Researcher: What is the target?

Modeller: An ArsR family transcriptional regulator from Subtercola, possibly just one domain of it.

Researcher: The target sequence is: MAWSVVMAWHLDLHGPDSAYSGLGVSFSRLEILRIVLARTEVSSSTVMAEMGMTRNGVTRHLEALRNAGLISERRTTHPRGSGPITYWRADRGDVWDAVDELGQYLLGPR

The starting design, a 90-residue minibinder, is: SRFRKFIRRATRILRELDRALRRPGISPKEKAIIVVALELLLALILEAAVSTGLDDWVYREMQRMLRSNPSIEEMIRFLWELLREVRRRR

Structure prediction before any mutation:
């Protein structure tokens, strides 16, 4: 569990052999997580507008956060036939659970 | 309260991460785990800072600090400073 969260988050930003350059994480990905945490639900389009980013840029971060288990998506069809809308949500408990699991991995027996 | 629980939990985690960083023979994989945990904790602190009216200040300090390409130790110290300010302003 803990290692898969690390790999999903870390590999996308830093590559598989990259252990450290301090917090080299994209500020954008942290801010996107904060935006999703602060809302009941938020659409990809809303995140694009708030971040000033392209759809591809926003999607890269949202999918990495989903793959890490930190956010989840819900797809729906717009009533007026505009095509599907993807909504994102996060549970603070899931983020805390991920942090706790990483800490337990670090401090457990080797 | 929820706020006191948040501060207590964040403090415990940050102390645990600092302790893990100091273990002899810590591996590159273990350091990567610390980095991810710090990044997640930072997102949680920033979100809590919105509720205390500190979000603009935290945002500016975070951007300035990240531009300096901090070490893991520098980031842990920064998070301690953030937690102190969030608690003080509450």
């Amino acid at each position: 569990m803990a290692w898969s969260v690390v790999m999903a988050w870390h590999l996308d930003l830093h590559g598989p052999d990259s252990a450290y350059s301090g917090l080299g994480v994209s500020f954008s990905r942290l801010e996107i997580l904060r935006i999703v945490l602060a809302r009941t639900e938020v659409s990809s389009s809303t995140v694009m507008a708030e971040m000033g980013m392209t759809r591809n840029g926003v999607t890269r971060h949202l999918e990495a956060l989903r793959n890490a288990g930190l956010i989840s998506e819900r797809r729906t069809t717009h009533p007026r036939g505009s095509g599907p809308i993807t909504y994102w949500r996060a549970d603070r408990g899931d983020v805390w659970d991920a942090v706790d699991e990483l800490g337990q991995y670090l401090l457990g027996p080797r | 309260s929820r706020f006191r629980k948040f501060i207590r939990r964040a403090t415990r985690i940050l102390r645990e991460l600092d302790r893990a960083l100091r273990r002899p023979g810590i591996s590159p994989k273990e350091k990567a785990i610390i980095v991810v945990a710090l990044e997640l904790l930072l997102a949680l602190i920033l979100e809590a800072a919105v509720s205390t009216g500190l979000d603009d200040w935290v945002y500016r300090e975070m951007q300035r600090m990240l531009r300096s390409n901090p070490s893991i130790e520098e980031m842990i110290r920064f998070l301690w400073e953030l937690l102190r300010e969030v608690r003080r302003r509450r």

Where is the site?

Modeller: It is a largely helical, hydrophobic surface including the target's W3, W9, F27, W96, L102 and L106, with charges at E31, R34, R92 and D100. Binder helix 2 lies across it, flanked by helices 1 and 3. All structures and binding outcomes here are computed, not measured.

Researcher: What does R2→K + E30→A do to the binder?

Modeller: That mutant ranks far lower than the start. R2 in helix 1 lies near the like charge of target R92, and E30 in helix 2 rests against target L106. Lysine keeps the charge and alanine shortens the side chain, but no reliable complex emerges, and neither substitution can be singled out.

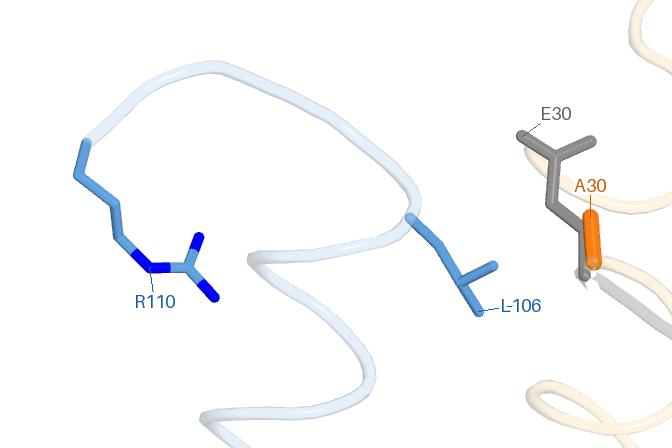
E30→A near target L106 and R110, with the old side chain gray, the new one orange and target residues blue. Dashes in these pictures mark polar contacts in a single prediction; the text follows the consensus of the predictions, so the two can differ.

Researcher: And R9→Y, in helix 1?

Modeller: It scores far below the start. The arginine lies against target W96 and forms a salt bridge with D100. Tyrosine cannot supply that positive charge, which may be why the binder has no convincing placement.

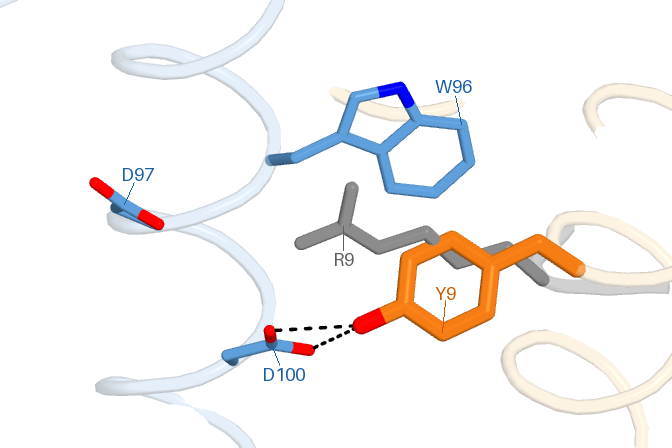
R9→Y with target W96, D97 and D100.

Researcher: How about R9→W + I33→M + L66→I + N69→T?

Modeller: The set is predicted to diminish binding sharply, leaving the complex uncertain. It again removes the bridge to target D100. It also alters I33, nestled among target W3, V6, L102, Y105 and L106, along with L66 beside target F27 and the peripheral N69. Losing R9 could be enough, but the others may contribute.

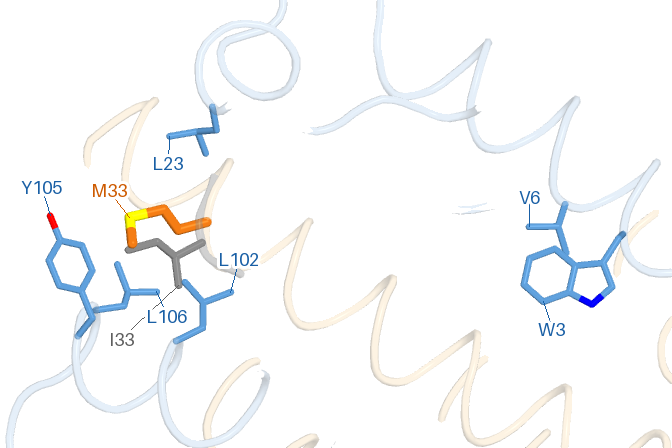
I33→M among target W3, V6, L102, Y105 and L106.

Researcher: What happens with E30→W?

Modeller: This ranks far lower too, without a dependable structure. Glutamate sits against target L106, with R110 nearby. A large, rigid indole may not fit along that edge.

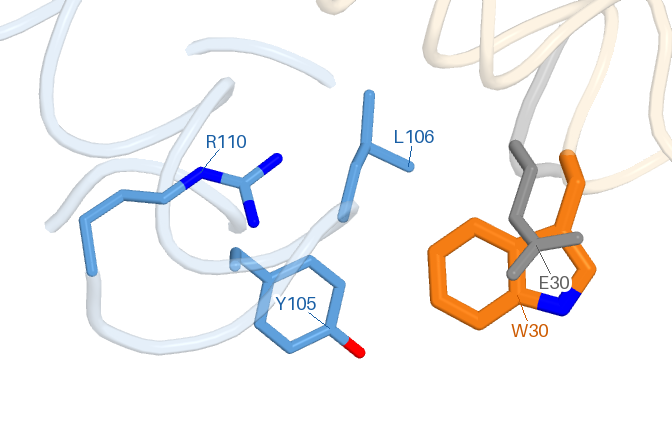
E30→W with target Y105, L106 and R110.

Researcher: And E47→R, further along helix 2?

Modeller: The mutant scores far below the start. E47 touches target R34 and L37 and pairs with R92. Reversing its charge would put three arginines together, and repulsion plausibly explains why no clear binding mode remains.

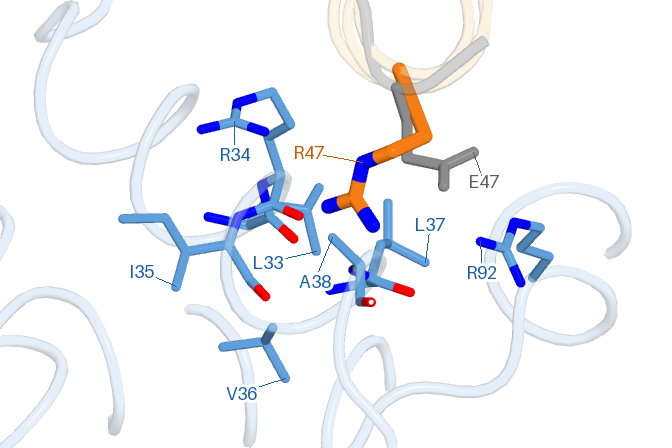
E47→R laid onto the earlier design's pose, near target R34, L37 and R92.

Researcher: What about L38→R + L66→E + P70→R + M75→L?

Modeller: Together they are predicted to diminish binding greatly. All four original residues lie by target L23, with L38 and P70 only grazing it, and L66 also meets F27. Three new charges around a hydrophobic patch could be costly, though there is no trustworthy complex to show which matters.

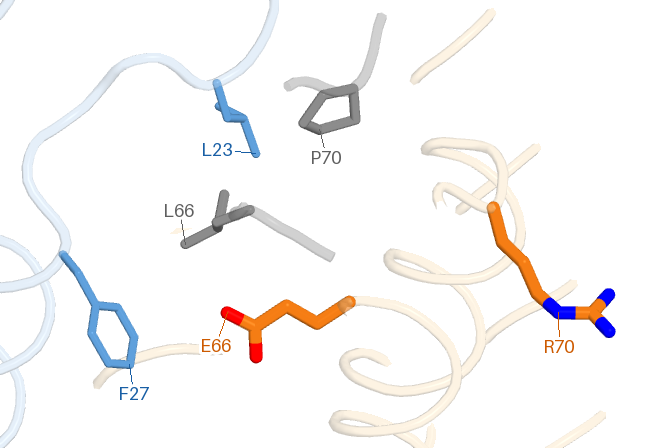
L66→E and P70→R laid onto the earlier design's pose, near target L23 and F27.

Researcher: How does L46→W fare?

Modeller: It ranks higher than the start and becomes the working design. Leucine at this helix 2 position packs against target R34 alone. Tryptophan keeps that contact and reaches F27 and E31. Its broad ring probably covers the aromatic surface and the aliphatic stems of the charged side chains more fully.

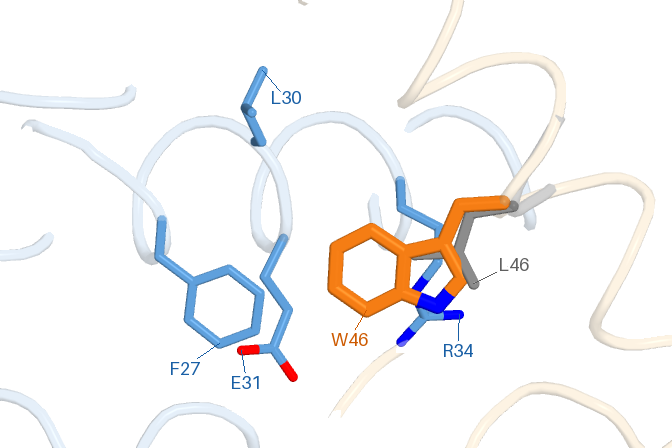
L46→W with target F27, L30, E31 and R34.

Researcher: What does L40→F do on that background?

Modeller: It scores far below the working design, and the pose becomes unreliable. L40, midway along helix 2, fits among target W9, L70 and V99. Phenylalanine is also hydrophobic, so the likely trouble is shape: a wider, flat ring in a space suited to leucine.

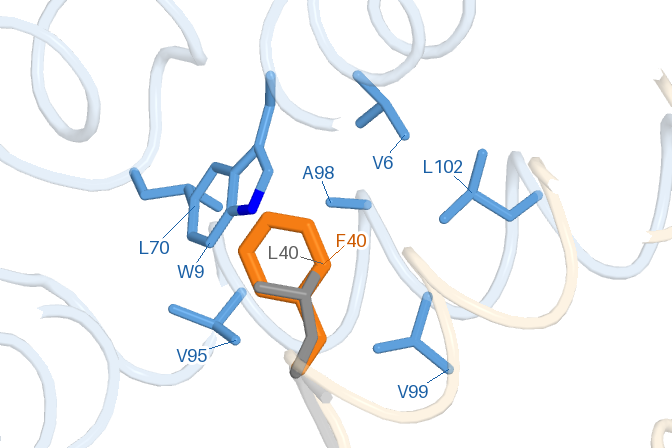
L40→F laid onto the earlier design's pose, among target W9, L70, V95 and V99.

Researcher: And L66→Y + N69→D?

Modeller: The ranking is about the same, so the working design stays. In helix 3, position 66 keeps target F27 and trades G24 for L23, while loop position 69 still only skims the target. Elsewhere a few contacts slip, including binder W46 with target F27. This edge seems to accommodate a ring without benefiting.

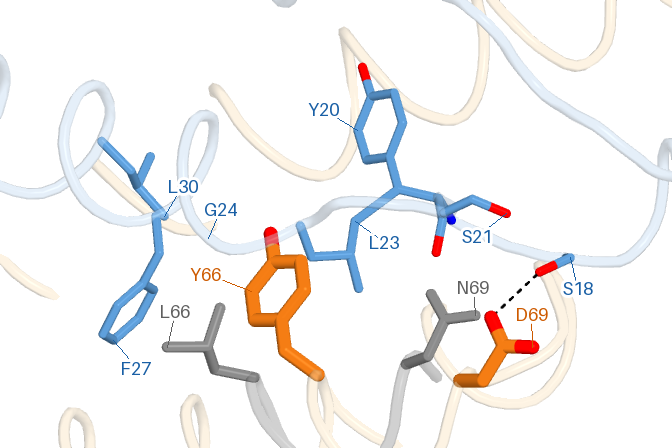
L66→Y and N69→D near target Y20, S21, L23 and F27.

Researcher: What about I33→A, in helix 2?

Modeller: It scores level with the working design and is not kept. Isoleucine touches target L102, Y105 and L106, and alanine retains the last two. Binder E30 picks up Y105, while I13 loses target W96. Despite its many neighbours, position 33 apparently does not need a large side chain.

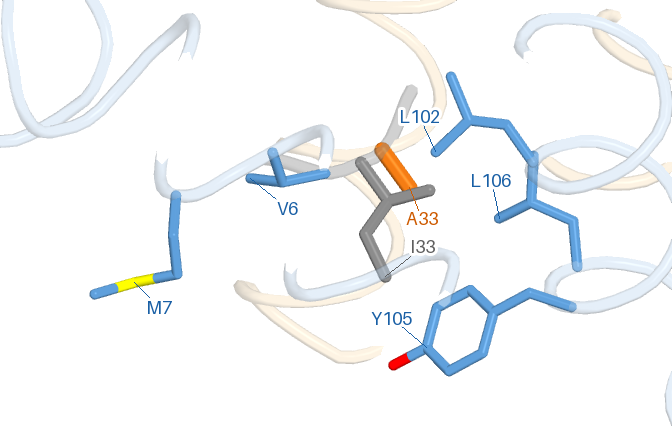
I33→A with target L102, Y105 and L106.

Researcher: And R23→K, in the loop after helix 1?

Modeller: Predicted binding is essentially unchanged, and arginine stays. Its hydrogen bond to the backbone of target L106 disappears, and lysine finds no lasting partner, though binder A20 gains target L107. That bond seems dispensable.

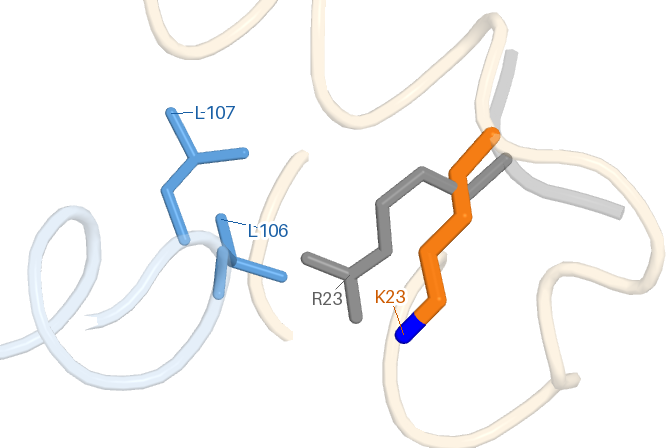
R23→K near target L106 and L107.

Researcher: How does A32→Q + E47→D come out?

Modeller: The pair is predicted to boost binding, and both substitutions join the working design. Aspartate preserves the salt bridge to target R92 while giving up glutamate's packing against R34, L37 and A38. Q32 brushes target H10, H14 and G15, where alanine brushes only H10. Binder V35 gains target A19, but W46 loses F27 and M75 loses L23. The contacts do not clearly explain the gain or assign it. Set beside E47→R, the result suggests that charge matters more than length at 47.

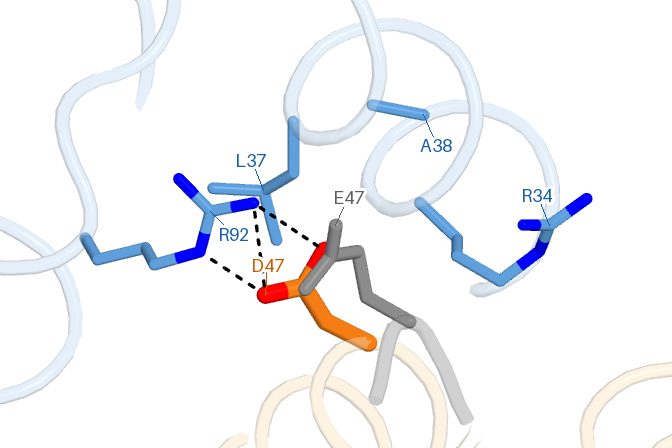
E47→D with target R34, L37, A38 and R92.

Researcher: What about E39→T + L44→T, both in helix 2?

Modeller: That mutant ranks far lower, with no credible docking. E39 hydrogen-bonds to target W9, H10 and S26, and L44 lies against target V95 and W96. Threonine is probably too short for the first job and too small and polar for the second. Either loss could be responsible.

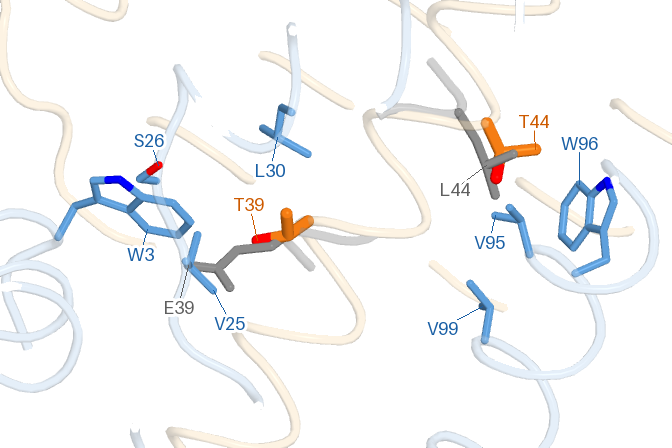
E39→T and L44→T near target V25, S26, V95 and W96.

Researcher: And Q63→K, in helix 3?

Modeller: It ranks alongside the working design, which stays as it is. Both side chains lie on target F27, presumably through their methylene groups, so the tip seems to matter little.

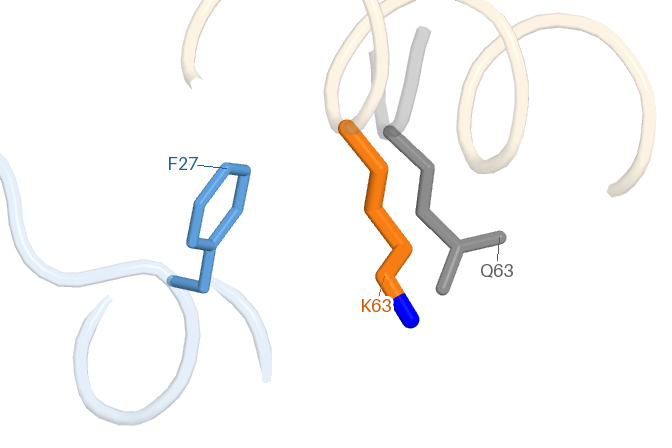
Q63→K beside target F27.

Researcher: What does L17→V + L40→F + L44→M + I72→M give?

Modeller: It scores far below the working design and has no well-defined pose. L17 and I72 hardly meet the target, while L44 covers target V95 and W96. L40→F, beside target W9, L70 and V99, already causes a large drop alone, so this says little about the other three.

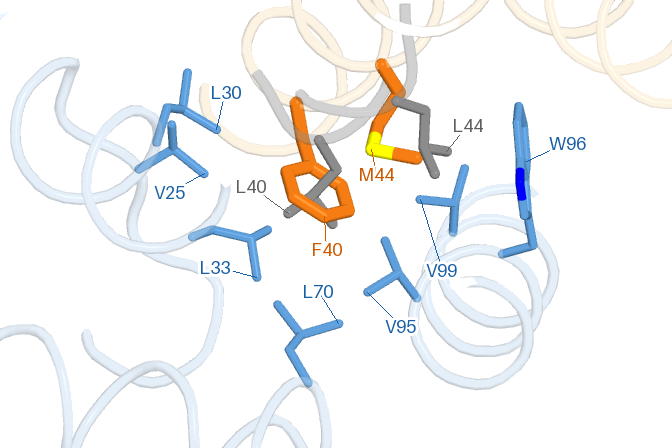
L40→F and L44→M near target L70, V95, W96 and V99.

Researcher: And E16→Q + E30→A + Q32→E + Y59→F?

Modeller: There is no appreciable change in rank, and none is carried forward. Q16 keeps target L107, F59 keeps target F27, and E32 settles against target W3. A30 retains only a faint contact with target L106. Alanine is therefore tolerated at 30 in this setting, so the earlier drop with R2→K cannot simply be blamed on losing glutamate.

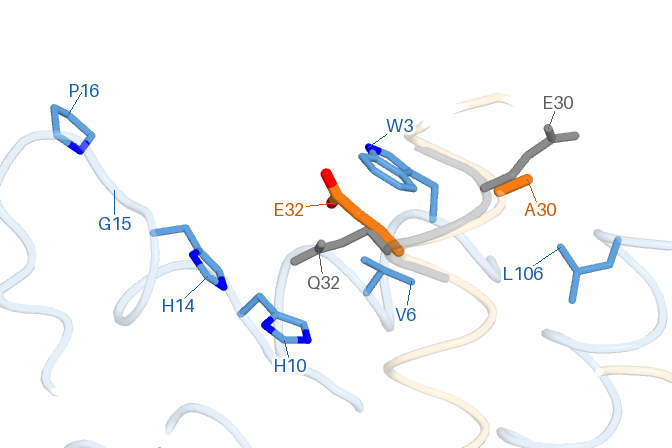
Q32→E and E30→A near target W3, H10 and L106.

Researcher: How about V36→T + A43→V + Y59→R + Q63→K?

Modeller: This mutant scores above the working design and replaces it. T36 keeps valine's contacts with target V6, W9 and L102, dropping H10. V43 reaches target L30 and R34 as well as L33, which alanine already touches. R59 stays on target F27 and adds a salt bridge to E31, and K63 remains on F27. Fuller packing at 43 and the new charge pair are plausible contributors, but neither is isolated. Q63→K alone makes little difference.

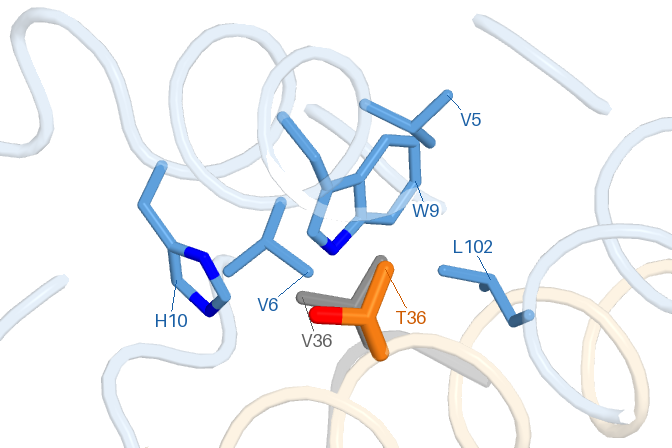
V36→T with target V6, W9, H10 and L102.

Researcher: What does L54→M do in helix 3?

Modeller: It ranks about even with the new working design and is not adopted. Neither residue has a persistent target contact. Elsewhere, binder T36 gains a hydrogen bond to target H10 and V50 meets target R34, without evident benefit.

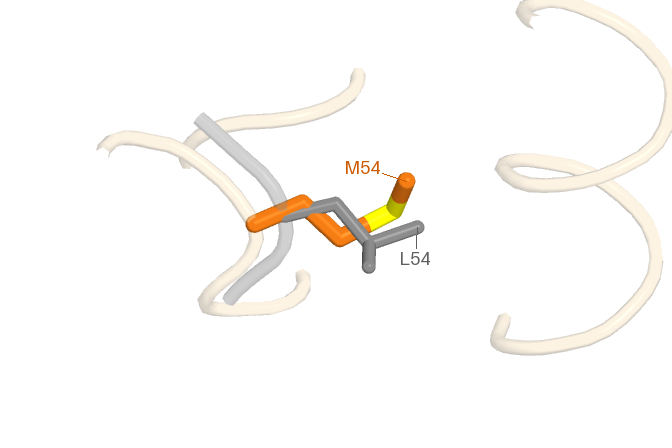
L54→M, with no target residue close enough to draw.

Researcher: And E81→R, in helix 4?

Modeller: Predicted binding holds steady, so E81 stays. Neither side chain engages the target, which probably explains why this charge reversal is tolerated. Binder T36 again bonds to target H10, and L66 picks up target Y20.

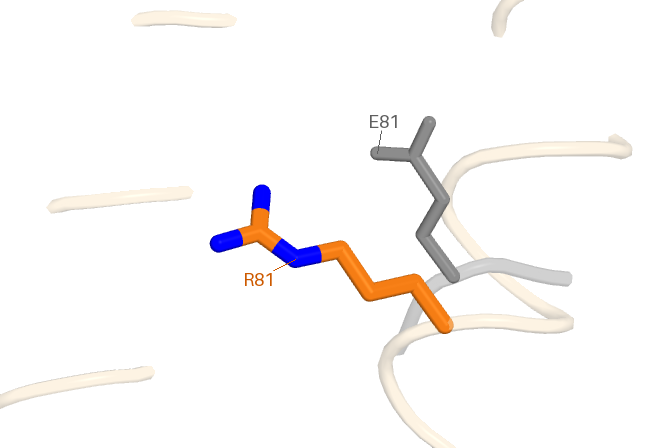
E81→R, with no target residue near enough to show.

Researcher: Which design is best overall?

Modeller: The one carrying A32→Q + V36→T + A43→V + L46→W + E47→D + Y59→R + Q63→K. It ranks far higher than the start, with a confidently predicted interface.

Its sequence is: SRFRKFIRRATRILRELDRALRRPGISPKEKQIIVTALELLLVLIWDAAVSTGLDDWVRREMKRMLRSNPSIEEMIRFLWELLREVRRRR

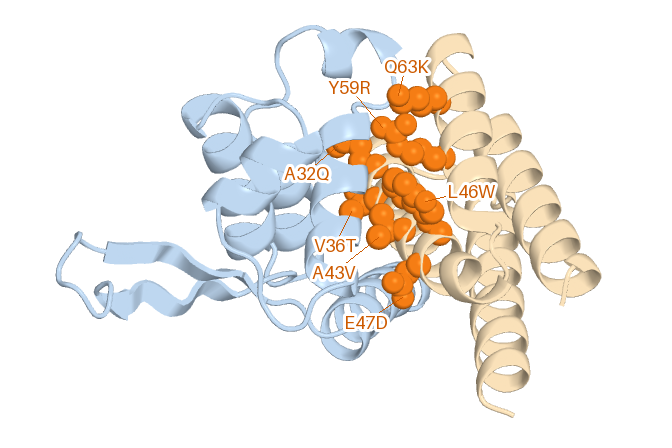
The final complex, target pale blue and binder pale orange, with side chains that differ from the start as orange spheres.

Researcher: What does this target want from a binder?

Modeller: The predictions favor a mostly hydrophobic helix 2 with matched charges around it. Leucine suits binder position 40, among target W9, L70 and V99, and tryptophan suits 46, over target F27, E31 and R34. They favor an acid at 47 facing target R92, and arginine at 9 against target W96 and D100.

With evidence only from combined substitutions, they also favor keeping E39 by target W9 and L44 on target V95 and W96, and using valine at 43 and arginine at 59, opposite target E31. Binder positions 23, 33 and 63 allow some variation, and the substitutions at 54 and 81, off the interface, gain nothing.

The things to avoid are aromatics at 9, tryptophan at 30, phenylalanine at 40, a positive charge at 47 and, more tentatively, clustered charges beside target L23 and F27.